Shaping a nanobody to the strands of an archaeal helix-turn-helix protein

A site that mixes greasy side chains with acidic and basic ones poses a chemical problem: a binder must cover the nonpolar surface without burying charges that have no partner. Such a site lay along the strands and adjoining loops of an ArsR-type helix-turn-helix domain protein from an Archaeoglobales archaeon. The structures and binding outcomes described here were all computed, and none was measured.

Target sequence: MPSLKQKRPSMLDGNIIHPKRLVIMTILFILREVTEGDLAKITGIDWGSLSTHLSRLEKSGYIERKKVITNRGLRTVVRITDIGYGTYKEEVEKLKSLIRKAEKV

Starting nanobody, 126 residues: QVQLVESGGGLVQAGGSLRLSCAVSGRTSSVNTVGWFRQAPGKEREFVAGIILSSGRTYVADSAKGRFTISRDNAKNSVYLQMDSLKPEDTALYYCAANSRYYIYFDGLYRGYDYWGQGTQVTVSS

The two are predicted to dock like this:
Amino acid sequence: MPSLKQKRPSMLDGNIIHPKRLVIMTILFILREVTEGDLAKITGIDWGSLSTHLSRLEKSGYIERKKVITNRGLRTVVRITDIGYGTYKEEVEKLKSLIRKAEKV
Amino acid sequence: QVQLVESGGGLVQAGGSLRLSCAVSGRTSSVNTVGWFRQAPGKEREFVAGIILSSGRTYVADSAKGRFTISRDNAKNSVYLQMDSLKPEDTALYYCAANSRYYIYFDGLYRGYDYWGQGTQVTVSS
Repeated sequence: MPSLKQKRPSMLDGNIIHPKRLVIMTILFILREVTEGDLAKITGIDWGSLSTHLSRLEKSGYIERKKVITNRGLRTVVRITDIGYGTYKEEVEKLKSLIRKAEKV
Repeated sequence: QVQLVESGGGLVQAGGSLRLSCAVSGRTSSVNTVGWFRQAPGKEREFVAGIILSSGRTYVADSAKGRFTISRDNAKNSVYLQMDSLKPEDTALYYCAANSRYYIYFDGLYRGYDYWGQGTQVTVSS
């Protein structure tokens, strides 16, 4: 059975390639930054789950959070980092490549 | 494509007043938030005050609260910083900065402002 071991799939980043975190990073890739409240609204992710995923992405260096003043008061903005932007782009290309292989079946 | 020009700086006695102006020109539709920052020699740039042009919402840093007022004249594409009760520690180069956001960044090290003026000097003598 040694012939199958050389067909290792590309390593995907589990911090980005996750159902909810992929959606979060996609929105941030497009918008670059958005308030936490709007991010929850756009993604439909409940506040507790969103907080956990944002903390995970922040620890990985893919996003940062900053305080801002809006017309409704003090809020938090979530911003994609340069590292997060580049890594997301790479991970999407890896995912596309895997999907293309499946299309040949 | 957006130009910001500060004016109104100068030398003033402690306790005095100055009014700074920030004239916005070029693609003014790209500007919705204007902030004033200052930098004294040997110090980091710091946020002073900001305004959201579309709503009129303002925010003033604690160091300037009660002494400085930010305002707008949308017809003239201008933003003003009225500085009262000036202290020697207010001596700095004052910059206006702008972005298209609907919120005010107040971290001077953060790159949330796309356009910057060249600054106007304020010197407060004791």

Residues were numbered sequentially along each chain, without an antibody numbering scheme. The nanobody approached the target with two loops, CDR2 and CDR3. Each candidate was built from the current lead, initially the starting nanobody, and compared with it.

The first candidate carried Y103W in CDR3, where the tyrosine had hydrogen-bonded to target E33 and packed against E33, V68, T70 and V77. Predicted binding was improved, and it became the current lead. Tryptophan gave up the hydrogen bond and T70 but reached T35, while binder Y102 gained contacts with target T35 and D38. The broader ring probably covered the valine-lined surface better.

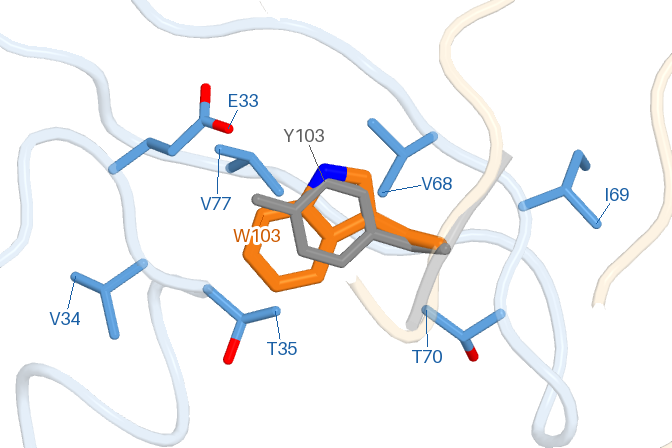
Y103W is shown near target E33, T35, V68 and V77, with the old side chain gray, the new one orange and target residues blue. The close-ups each come from a single predicted structure, whose polar contacts are dashed; some don't hold up in repeat predictions, and the text doesn't count them.

W103S then replaced the ring lying on target E33, T35, V68 and V77 with a small polar side chain. The predicted loss was large. No reliable binding arrangement emerged, suggesting that the interface depended on bulk here.

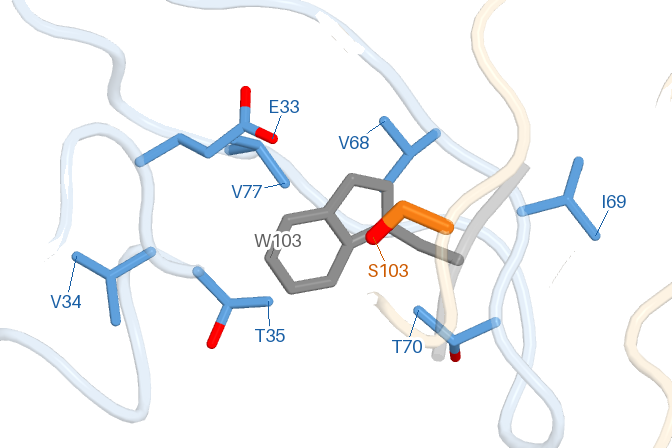
W103S is overlaid on the earlier design's pose near target E33, T35, V68 and V77.

I104Y/Y110S altered two CDR3 positions. I104 had packed against target I69 and shared a backbone hydrogen bond with it, whereas Y110 had no steady contact. This candidate ranked far lower and could not be placed with confidence. Tyrosine may have disturbed the backbone pairing, but either mutation could have been responsible.

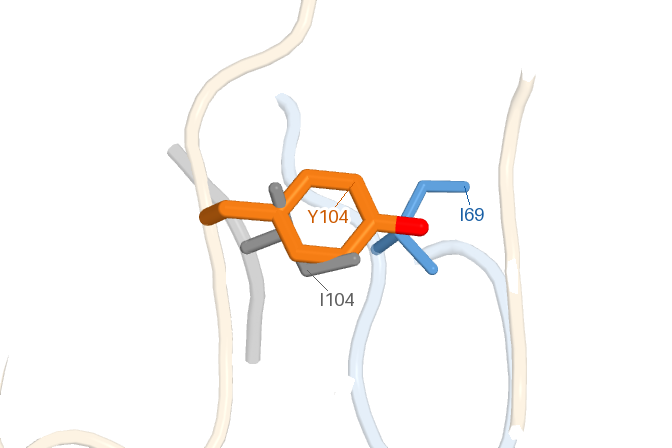
I104Y is shown beside target I69.

S55E/Y102S involved both loops. S55 in CDR2 had only grazed target N71, while Y102 in CDR3 had packed on T35 and hydrogen-bonded to T35 and D38. The predicted effect was positive, and both mutations joined the current lead. E55 packed against N71 and hydrogen-bonded to it, S102 merely brushed T70, and binder W103 now reached T70. Glutamate's longer reach or extra room for tryptophan might have helped, but the two were not separated.

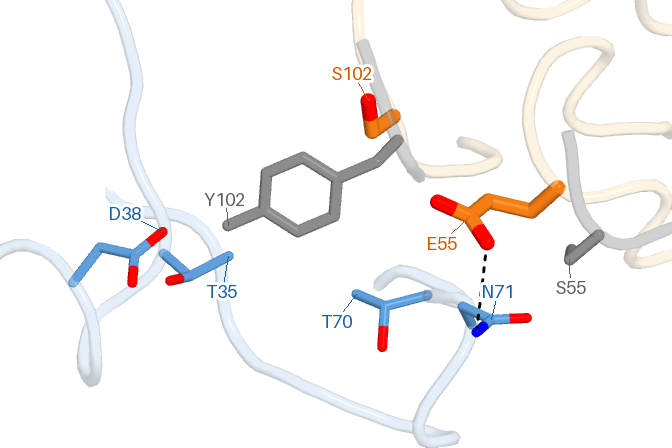
S55E and Y102S are shown with target T35, D38, T70 and N71.

R101G removed a CDR3 arginine that had packed against target E33, formed a salt bridge with it and hydrogen-bonded to the L31 backbone. Predicted binding was sharply reduced, and no dependable pose was found. Glycine probably both removed an electrostatic anchor and loosened the loop.

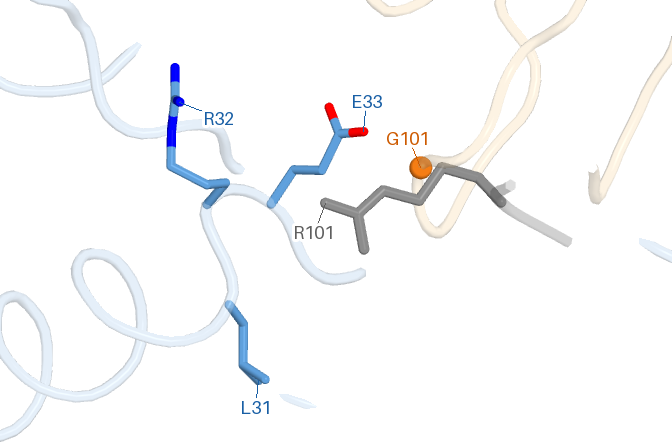
R101G is overlaid on the earlier design's pose near target L31, R32 and E33.

W103Y restored the original residue where tryptophan now touched target E33, T35, V68, T70 and V77. The candidate underperformed badly in silico. Tyrosine touched the same residues, so the contacts alone did not explain the result. Together with the earlier variants, it suggested that the area covered by the ring mattered.

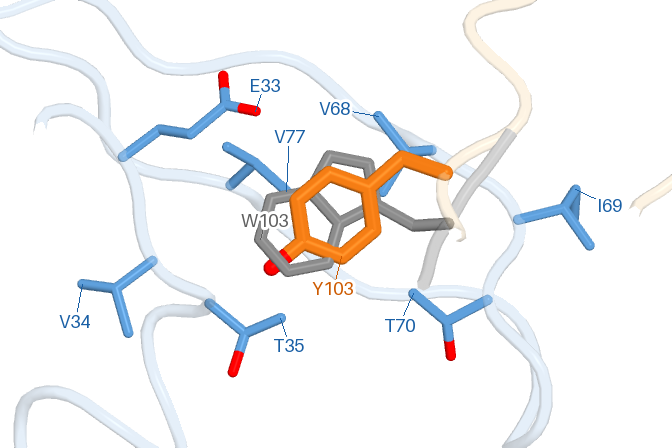
W103Y is shown among target E33, T35, V68, T70 and V77.

Y105R changed a CDR3 tyrosine that had hydrogen-bonded to target E33 and packed on E33 and V68. The predicted effect was strongly negative. Arginine formed a salt bridge with E33 but lost the packing and sat near the positive target R79, while binder R101 stopped packing on E33. Repulsion and lost nonpolar contact apparently outweighed the new ion pair.

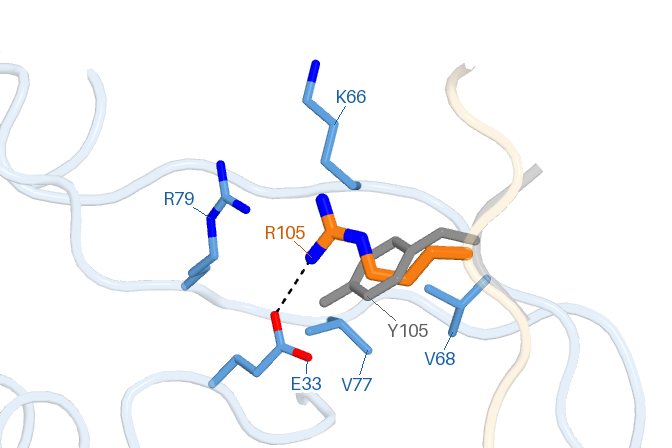
Y105R is shown with target E33, V68 and R79.

D107T replaced a CDR3 aspartate that made only marginal contact with target K66 in the current lead. A large predicted loss followed, with no trustworthy pose. So slight a contact explained little, although the aspartate had formed a salt bridge with K66 in the starting design and might still have attracted it or shaped the loop.

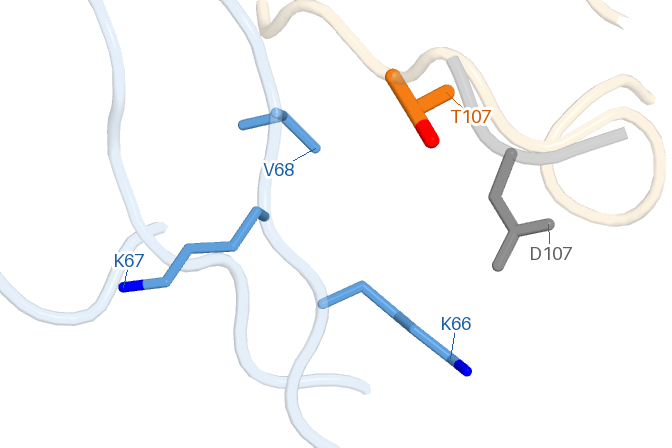
D107T is overlaid on the earlier design's pose near target K66, K67 and V68.

I52V trimmed one carbon from a CDR2 side chain resting on target T70. It ranked much lower. Valine made no steady contact, and although binder R57 now packed on T70, E55 lost its contacts with target N71 and R57 lost its hydrogen bond to the N71 backbone. Isoleucine seemed to hold its neighbors in position.

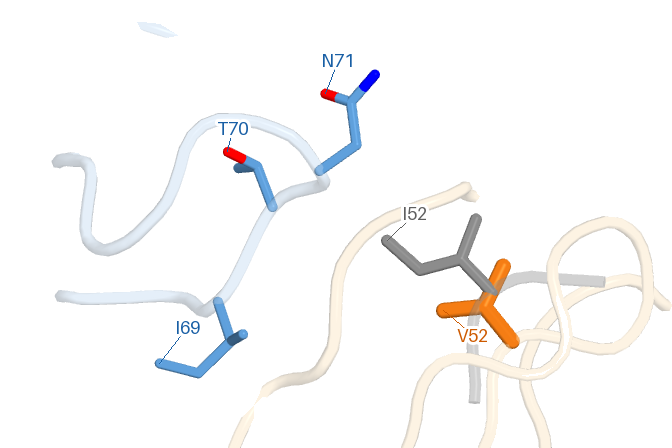
I52V is shown near target I69, T70 and N71.

R101M/R111Y removed two positive charges from CDR3. R101 had engaged target E33 and L31, and R111 had made a backbone hydrogen bond to target R79. Predicted binding was greatly reduced. Methionine kept only the packing on E33, while Y111 hydrogen-bonded to E64 and packed on E64, K66 and R79. The lost salt bridge was a plausible cause, consistent with R101G, although Y111 could have contributed.

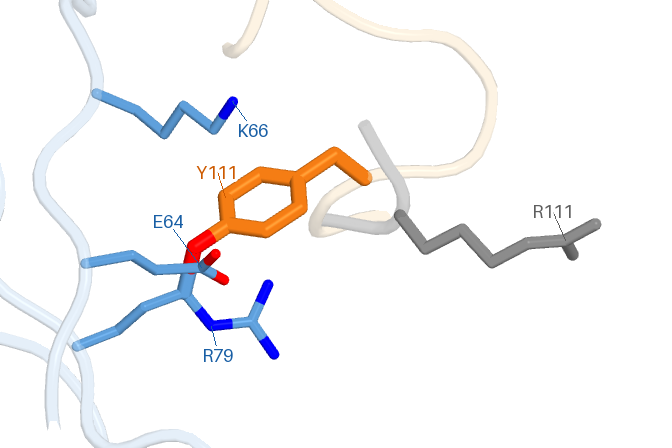
R111Y is shown with target E64, K66 and R79.

R57Q/I104V shortened two residues that packed on target I69. R57 in CDR2 had also packed on N71 and hydrogen-bonded to its backbone, and I104 had paired with the I69 backbone. The predicted effect was heavily negative, and the model settled on no convincing arrangement. Weaker coverage of I69 was a possible reason, though neither mutation was tested alone.

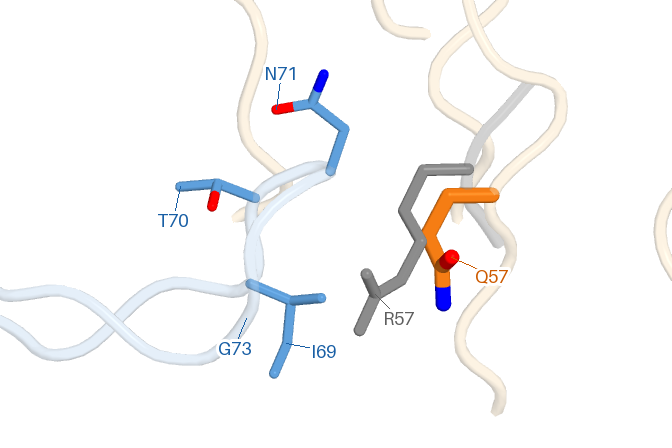
R57Q is shown near target I69, T70, N71 and G73.

E55N put a shorter, neutral side chain in place of the glutamate that packed on and hydrogen-bonded to target N71. This candidate ranked lower. Asparagine kept the packing but not the hydrogen bond, which may have accounted for the loss in this setting.

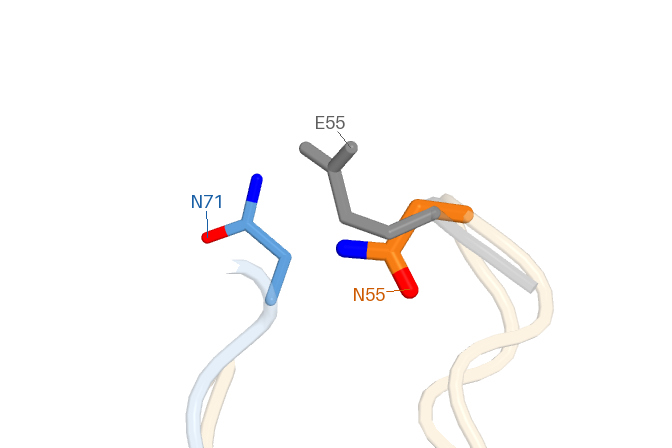
E55N is shown beside target N71.

Y110F/G112L changed the far end of CDR3. Y110 by now packed on target K66 and hydrogen-bonded to R79, while G112 scarcely reached R79. The pair underperformed in silico. F110 made no steady contact and L112 still only skimmed R79, although binder L109 gained packing on K66. The missing hydroxyl or the loss of glycine's flexibility could have been the cause.

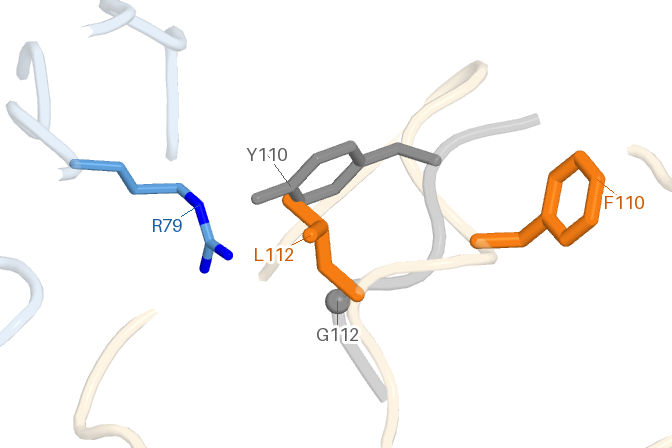
Y110F and G112L are shown near target R79, with the old binder overlaid on the new pose.

Y110E/R111E placed two acids where Y110 had touched target K66 and R79, and R111 had made its backbone hydrogen bond to R79. The predicted loss was severe, and the binding pose was uncertain. Nearby positive charges were evidently not enough to favor these glutamates, perhaps because the tyrosine ring was missed.

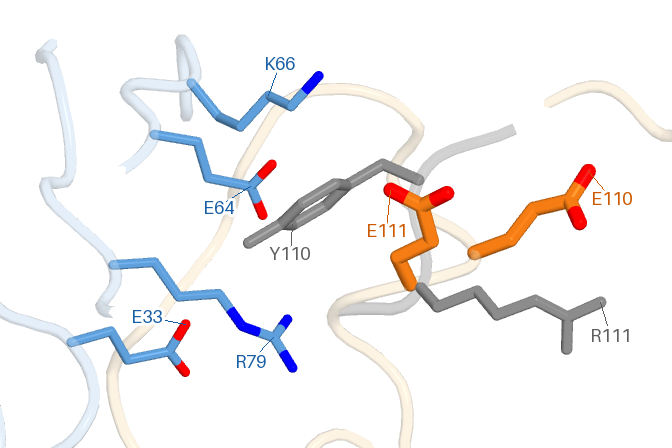
Y110E and R111E are overlaid on the earlier design's pose near target E33, E64, K66 and R79.

F106L/R111D replaced a CDR3 ring that had packed on target K67, V68, I69 and L74, along with the arginine next to target R79. The result was a predicted gain, and this candidate became the current lead. Leucine kept those packing partners and added a backbone hydrogen bond to K67, while D111 formed a salt bridge with R79. Binder Y105 and L109 also engaged R79 and D107 paired with K66, although W103 lost T70. Closer backbone pairing and a well-placed opposite charge probably helped, but neither mutation could be credited alone.

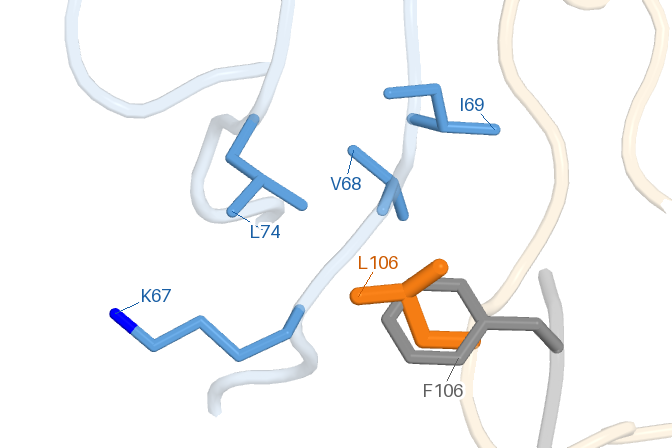
F106L is shown with target K67, V68, I69 and L74.

S54T/E55S changed CDR2, where S54 had no steady contact and E55 now packed on target N71 without a hydrogen bond. Predicted binding was essentially unchanged, and the current lead was kept. T54 made no steady contact and S55 only brushed N71, while binder R101 lost its bond to L31 and I104 its packing on I69. Glutamate therefore seemed dispensable here, possibly because its hydrogen bond had already gone.

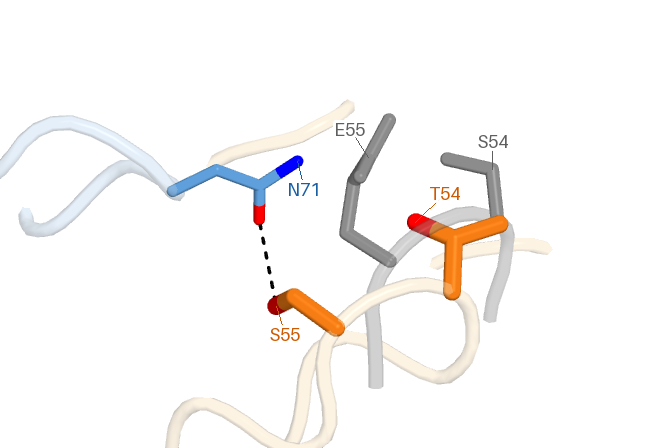
S54T and E55S are shown near target N71.

The best design overall carried S55E/Y102S/Y103W/F106L/R111D. It ranked far higher than the starting nanobody, and its interface was predicted with confidence.

Final nanobody: QVQLVESGGGLVQAGGSLRLSCAVSGRTSSVNTVGWFRQAPGKEREFVAGIILSEGRTYVADSAKGRFTISRDNAKNSVYLQMDSLKPEDTALYYCAANSRSWIYLDGLYDGYDYWGQGTQVTVSS

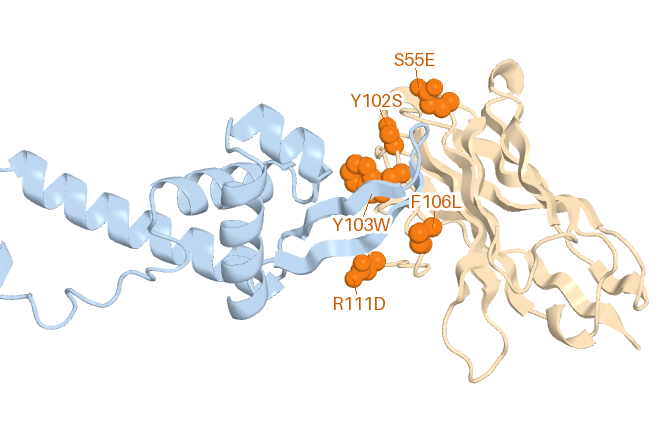
The final complex is shown with the target pale blue, the binder pale orange and the side chains that differ from the start as orange spheres.

The predictions favored a nonpolar center with carefully placed charges around it. Binder position 103 was best served by tryptophan over target T35, V68 and V77, and position 105 by tyrosine between E33 and R79. Aliphatic I104 and L106 packed along the target strand and paired with its backbone at I69 and K67. In CDR2, isoleucine at 52 was preferred against T70, while R57 and Y59 covered I69. Glutamate at 55 outranked asparagine but did not appear essential. The favored charges were R101 facing target E33, D107 near K66 and, less certainly, D111 facing R79.

The predictions argued against shrinking positions 52 or 103, removing the charges at 101 or 107, and putting arginine at 105 near target R79. Every candidate that replaced I104 or Y110 also ranked lower, although each carried a second mutation, so keeping both was the cautious choice.